The target is the chaperone NapD from Colwelliaceae: MTSETTKQAEFHVASFVAQITPTCEDEFKDLITAIPGAEVHAISETGKIVFTIEATQQYIIGNYIDTIKSNTGLLTLAPVYHQYITEE

The starting design is an antibody Fv: VH: EVQLVQSGAEVKKPGSSVKVSCKASGGSFRDRGISWVRQAPGQGLEWMGAIVIIYGSTNYAQKFQGRVTITADESTSTAYMELSSLRSEDTAVYYCARILGPSGWFGYWGQGTLVTVSS VL: NFMLTQPHSVSESPGKTVTISCTRSSGSITLIPVQWYQQRPGSAPTTVIYENNKRPSGVPDRFSGSIDSSSNSASLTISGLKTEDEADYYCQSFDIDFIAQVFGGGTKLTVL

Computed backbone of the complex, before any changes:
Amino acid sequence: MTSETTKQAEFHVASFVAQITPTCEDEFKDLITAIPGAEVHAISETGKIVFTIEATQQYIIGNYIDTIKSNTGLLTLAPVYHQYITEE
Amino acid sequence: EVQLVQSGAEVKKPGSSVKVSCKASGGSFRDRGISWVRQAPGQGLEWMGAIVIIYGSTNYAQKFQGRVTITADESTSTAYMELSSLRSEDTAVYYCARILGPSGWFGYWGQGTLVTVSS
Amino acid sequence: NFMLTQPHSVSESPGKTVTISCTRSSGSITLIPVQWYQQRPGSAPTTVIYENNKRPSGVPDRFSGSIDSSSNSASLTISGLKTEDEADYYCQSFDIDFIAQVFGGGTKLTVL
């Protein structure tokens, strides 16, 4: 098997706005911080959280989003941005 | 080199709909976010909405909620904006723009499409 | 939505410096980065400043951006004004609560 065939490097960045149950805000921030390549960028005055996830493949971001969606404190999750870049 | 090429000018009657296209060329459809911005004659820029194509997700400005529909066809690398129930105040140049960074800034703009709604 | 307020017009002589302000009505200007666009008559906008103070390739270093948290505003500064700088300028930021882009009302720069 040639599973080590050189892959073109990919870099994916996606951003989201999450609305969180107020009592779960700290737990949600901890969830995001634990995800490799994720970062909390801002929190609005109404408690909405802007965060990003960076990964080498789109499906990795998708898997993390599935985990995030299972969080009981999450009320809504809206994708805002997605970009991928192929690098050498 | 990235280019966004929009469909041609249109003249519409009040109450009808318009669908403007925005074709991305000059590489892959890599930036999967397209925003639509309009500008009425002598007026400023007004954001209408955006699509994050890979998620099939749209966000619309409150002013246009219910009248605007933004879609994309990945097979043709083309985004579309449809505005229904047209009024004379919808006369404007409509721009598509490629969303580039997490804050949603616009790096590449289409040439604009004039839509005239004659009352 | 918050509003971004710009002066309607500014004017200055070639070679001089002009500053165009962009004041955010509610919430902090520092919450989300601010962008600036230039639009010449009959043309689509082009980006001159992104992420508060960064210039895209090809934009001269006489264009600069800044943020002032005390006045809750962003500023575009153009030094060494040239007649080709005569254009409309728009600031822009993102409204987290409405998941929407917000433009300032625009500023017409006249180079006398």

The site lies mostly on the target's strands. One stretch, P79 through Y84, offers nonpolar and aromatic side chains along with backbone groups available for hydrogen bonding. V17, A42 and V50 add more nonpolar surface, while S44, T46 and K48 form a polar patch around a loop. At the start, the heavy chain lies mainly against P79 to H82, and the light chain reaches from V17 and V80 to the polar patch.

Binder residues carry H: for heavy or L: for light, numbered sequentially along each chain. Target residues have no prefix, so H82 is a target histidine. All structures and binding changes here are a computational model's predictions rather than laboratory observations. Each step is compared with the baseline, the best design so far.

Step 1, H:G33T in CDR-H1, is favored by the calculation and becomes the baseline. Glycine only grazes H82, whereas threonine rests against Y81 and hydrogen-bonds to the backbone of H82. Its methyl and hydroxyl groups seem well matched to a ring beside an accessible backbone. Elsewhere, H:D31 gains contact with H82, and H:V52 with P79.

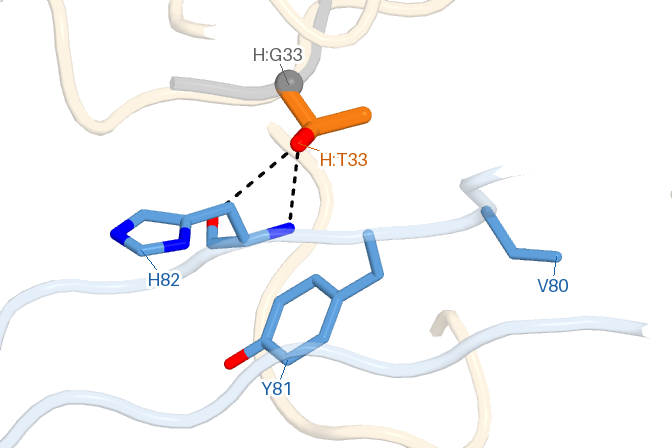
H:G33T is shown with V80, Y81 and H82, with the old residue in gray, the new in orange and the target's in blue. Dashes in these pictures mark polar contacts in a single prediction; a bond that most other predictions lack is treated as absent in the text.

Step 2, L:I32M in CDR-L1, scores above the baseline and is carried forward. Both side chains merely brush A42, and L:I96 loses its packing against V17. The contacts do not explain this gain.

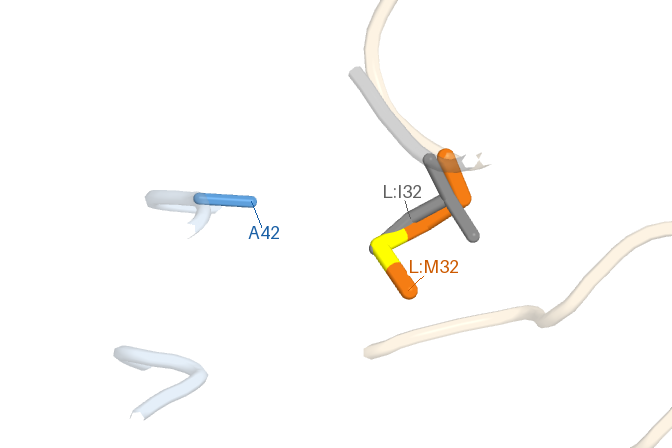
L:I32M is shown beside target A42.

In step 3, L:D97L is predicted to bind far more weakly. This CDR-L3 aspartate hydrogen-bonds to S44 and T46 and packs against T46. Leucine retains only the backbone hydrogen bond to K48, and neighboring L:I96 loses contact with S44. Although similar in size to aspartate, leucine cannot pair with the target's hydroxyls, which probably accounts for the loss.

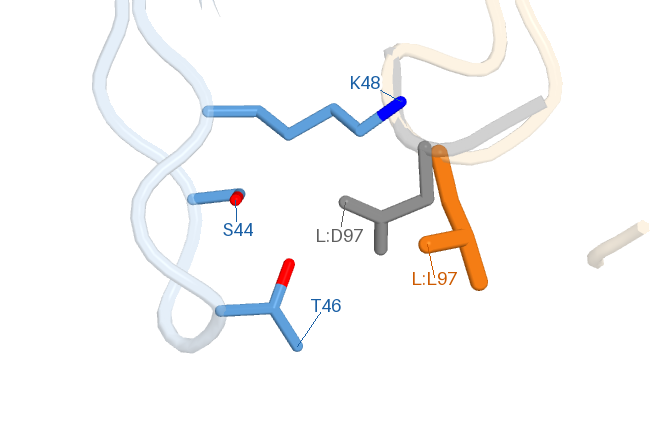
L:D97L is shown with target S44, T46 and K48.

Step 4, L:F94V in CDR-L3, comes out far behind in the prediction. Phenylalanine lies against V17 and V80, but valine makes no lasting target contact and is presumably too short to reach. L:L31 also loses its packing on A42, and a new hydrogen bond from H:D31 to H82 does not make up the difference.

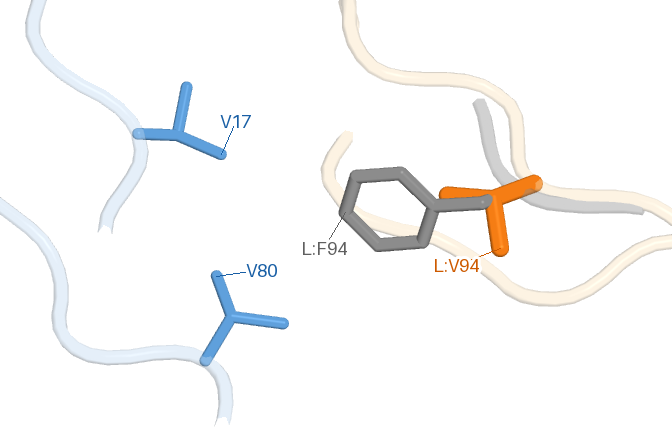
L:F94V is shown with target V17 and V80.

Step 5, H:G101T in CDR-H3, scores level with the baseline and is not kept. Glycine makes backbone hydrogen bonds to Y81 and Q83, while threonine only skims Y81. The contacts leave it unclear why losing those bonds has no evident cost.

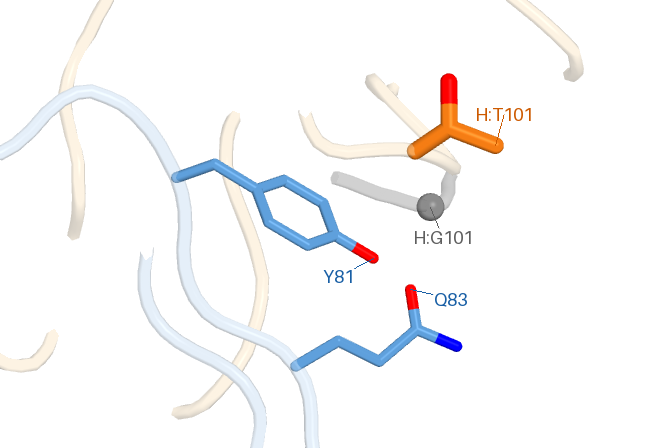
H:G101T is shown with target Y81 and Q83.

In step 6, L:F94L gives a poorer predicted binder. Where the ring spans V17 and V80, leucine just grazes V80. The penalty is smaller than with valine, suggesting that reach and surface area matter here as well as hydrophobicity.

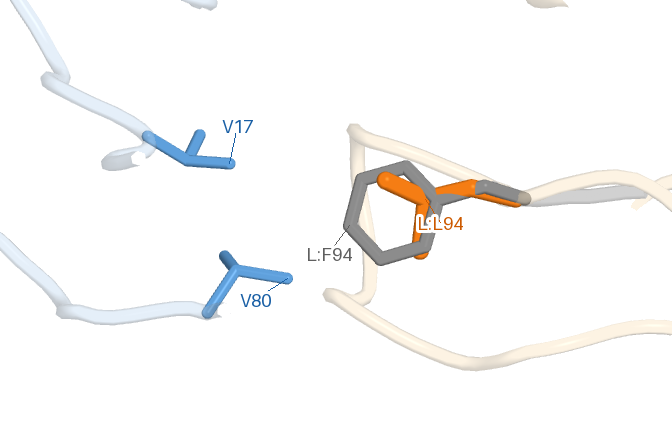
L:F94L is shown with target V17 and V80.

Step 7, L:L31I in CDR-L1, leaves the prediction essentially unchanged, so leucine stays. Packing against A42 gives way to glancing contacts with A42, I43 and S44. This spot appears to accept either branching pattern.

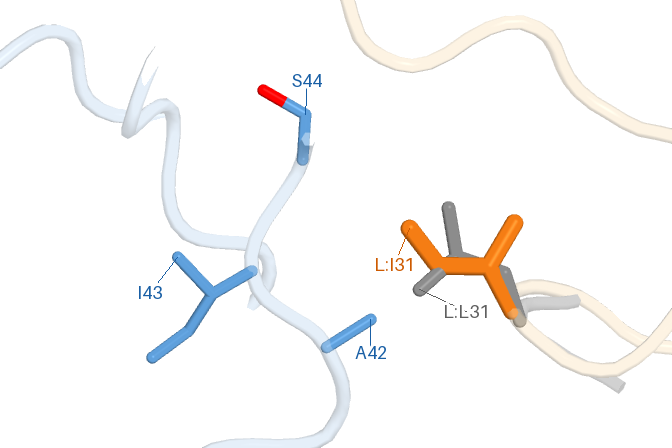
L:L31I is shown with target A42, I43 and S44.

Step 8, L:D97Q, is disfavored by the calculation. Glutamine preserves the hydrogen bond and packing with T46, plus the backbone bond to K48, but loses the bond to S44. The longer, neutral amide seems to do only part of the carboxylate's job, which fits a milder penalty than leucine's.

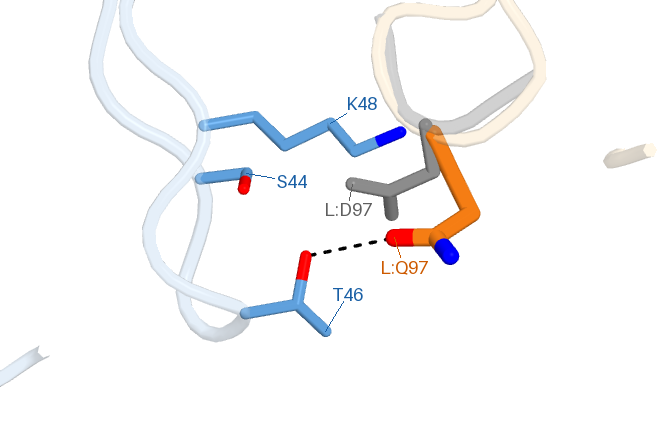
L:D97Q is shown with target S44, T46 and K48.

In step 9, L:D97I scores far below the baseline. The interactions with S44 and T46 disappear, leaving the backbone bond to K48. That bond survives with leucine, glutamine and isoleucine alike, so their differences likely reflect how well the side chain satisfies the hydroxyls.

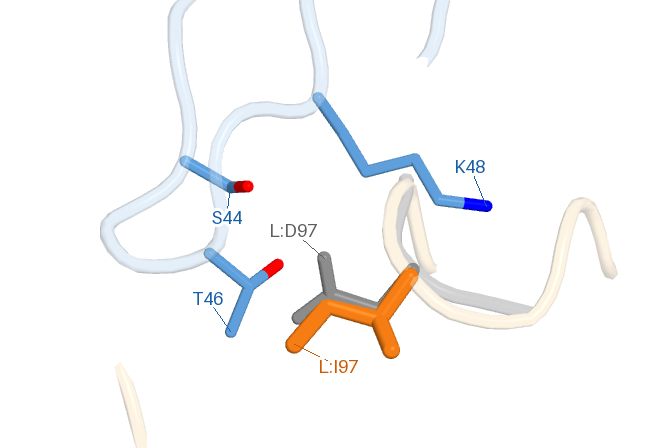
L:D97I is shown with target S44, T46 and K48.

Step 10, H:I54Y in CDR-H2, comes out about even, and isoleucine remains. Either residue packs against Q58 and H82. There is apparently room for a ring, but it finds no new partner.

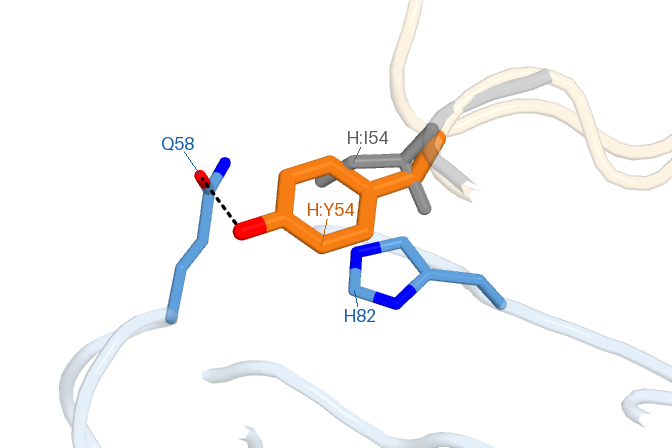
H:I54Y is shown with target Q58 and H82.

Step 11, H:G101D, is neither favored nor disfavored, and glycine stays. Like threonine, aspartate trades the backbone bonds to Y81 and Q83 for a faint touch on Y81. The position is more tolerant than its contacts would suggest, even of a negative charge.

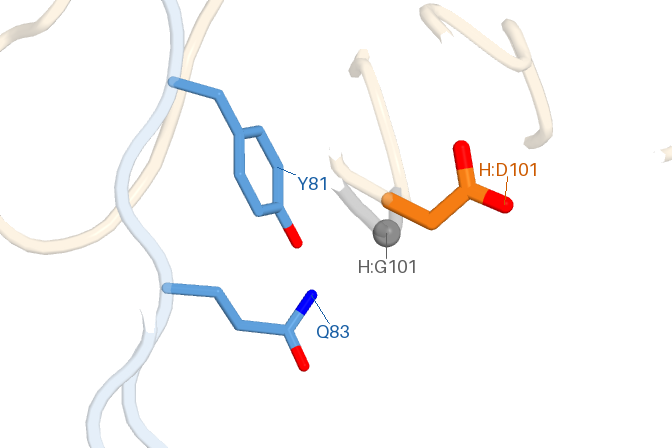
H:G101D is shown with target Y81 and Q83.

In step 12, H:G104M in CDR-H3 is predicted to bind more tightly and joins the baseline. Glycine has no consistent target contact, whereas methionine settles against V80 and Y81. Its long, flexible side chain plausibly covers nonpolar surface that glycine leaves open.

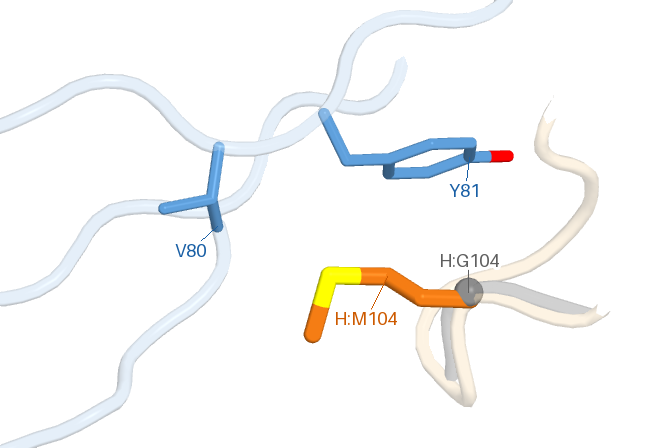
H:G104M is shown with target V80 and Y81.

Step 13, H:S57W in CDR-H2, comes out behind in the prediction. Serine sits against P79, and tryptophan extends that contact to A78, but H:T33 loses its packing on Y81. The bulky ring may shift the heavy chain's fit, giving up more than it adds.

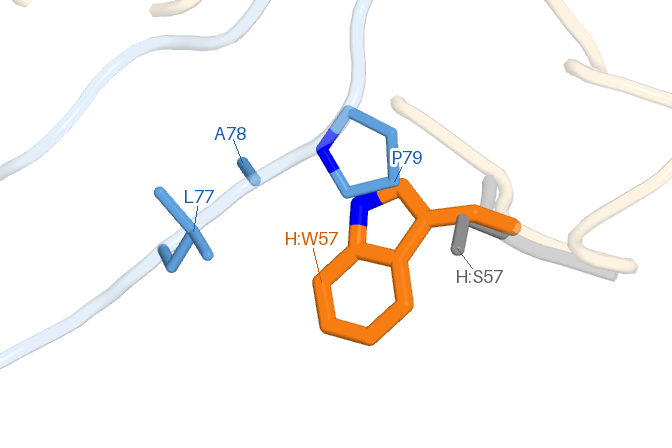
H:S57W is shown with target L77, A78 and P79.

Step 14, L:M32W, scores about the same as the baseline, which keeps methionine. Tryptophan turns light touches on A42 and V50 into fuller packing, and H:P102 gains contact with Y81. More contact evidently need not mean tighter predicted binding.

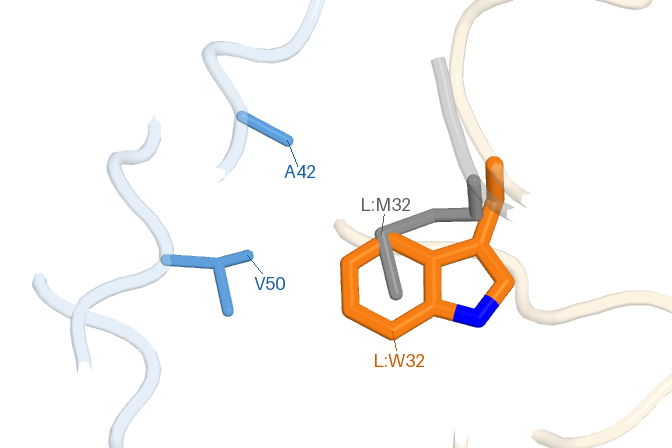
L:M32W is shown with target A42 and V50.

In step 15, the reversion H:T33G is a poorer predicted binder. The packing on Y81 and the bond to the backbone of H82 vanish, as do the contacts of H:D31 with H82 and H:V52 with P79. H:R32 now meets Q83, without compensating. Threonine thus still appears to contribute with both new methionines present.

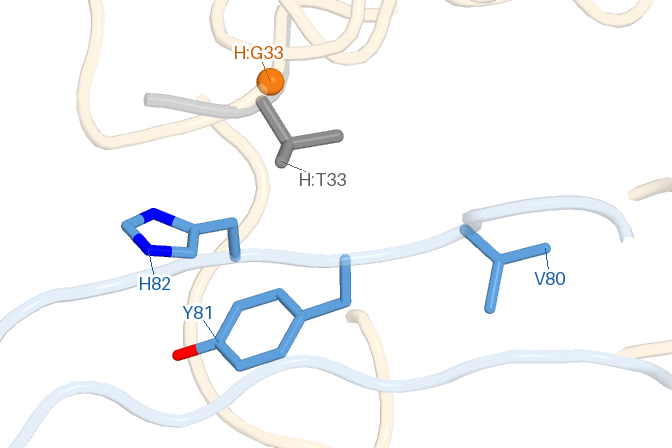
H:T33G is shown with target V80, Y81 and H82.

Step 16, L:G27S in CDR-L1, makes no appreciable difference to the prediction and is not kept. Glycine hardly reaches E45, while serine hydrogen-bonds to it. A bond to this loop glutamate may do little more than replace one with water.

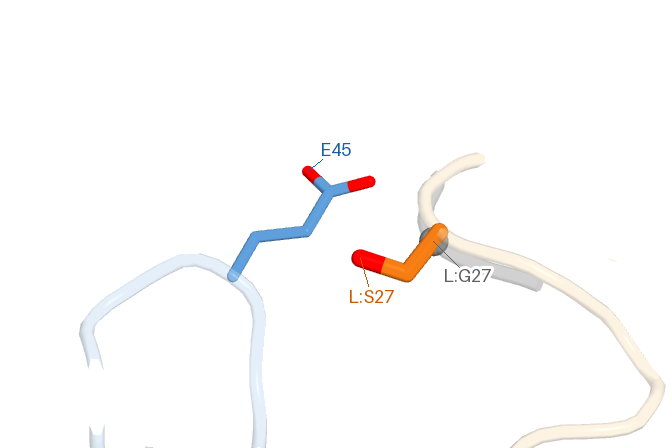
L:G27S is shown beside target E45.

The best design overall is H:G33T + H:G104M + L:I32M, which comes out far ahead of the start in the prediction and has a confidently modelled interface.

Its sequence is: VH: EVQLVQSGAEVKKPGSSVKVSCKASGGSFRDRTISWVRQAPGQGLEWMGAIVIIYGSTNYAQKFQGRVTITADESTSTAYMELSSLRSEDTAVYYCARILGPSMWFGYWGQGTLVTVSS VL: NFMLTQPHSVSESPGKTVTISCTRSSGSITLMPVQWYQQRPGSAPTTVIYENNKRPSGVPDRFSGSIDSSSNSASLTISGLKTEDEADYYCQSFDIDFIAQVFGGGTKLTVL

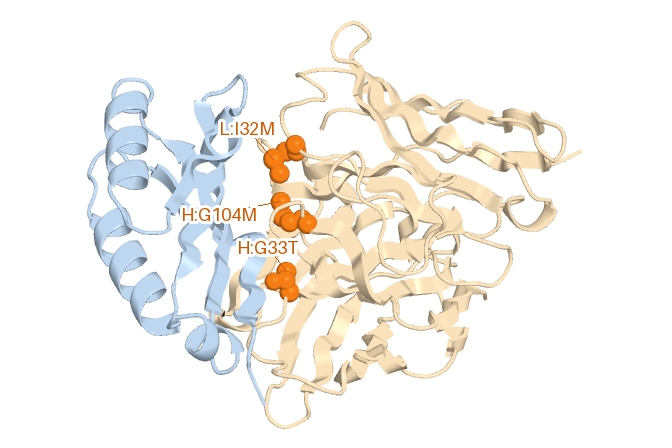
The final complex shows the target in pale blue and the binder in pale orange, with side chains that differ from the start as orange spheres.

Against NapD, the predictions favor a binder that covers the surface formed by V17, V80 and Y81 while satisfying nearby polar groups. On the heavy chain, that means threonine at H:33, packing on Y81 and bonding to the backbone of H82, and a long nonpolar side chain such as methionine at H:104. On the light chain, it means phenylalanine's broad ring at L:94 and aspartate's short carboxylate at L:97, paired with S44 and T46. At L:32, methionine is preferred to isoleucine for unclear reasons, and tryptophan does about as well as methionine.

The calculation is largely indifferent to the mutations tried at H:54, H:101, L:27 and L:31. It argues against glycine at H:33 and tryptophan's bulk at H:57, and most strongly against a short side chain at L:94 or a nonpolar one at L:97.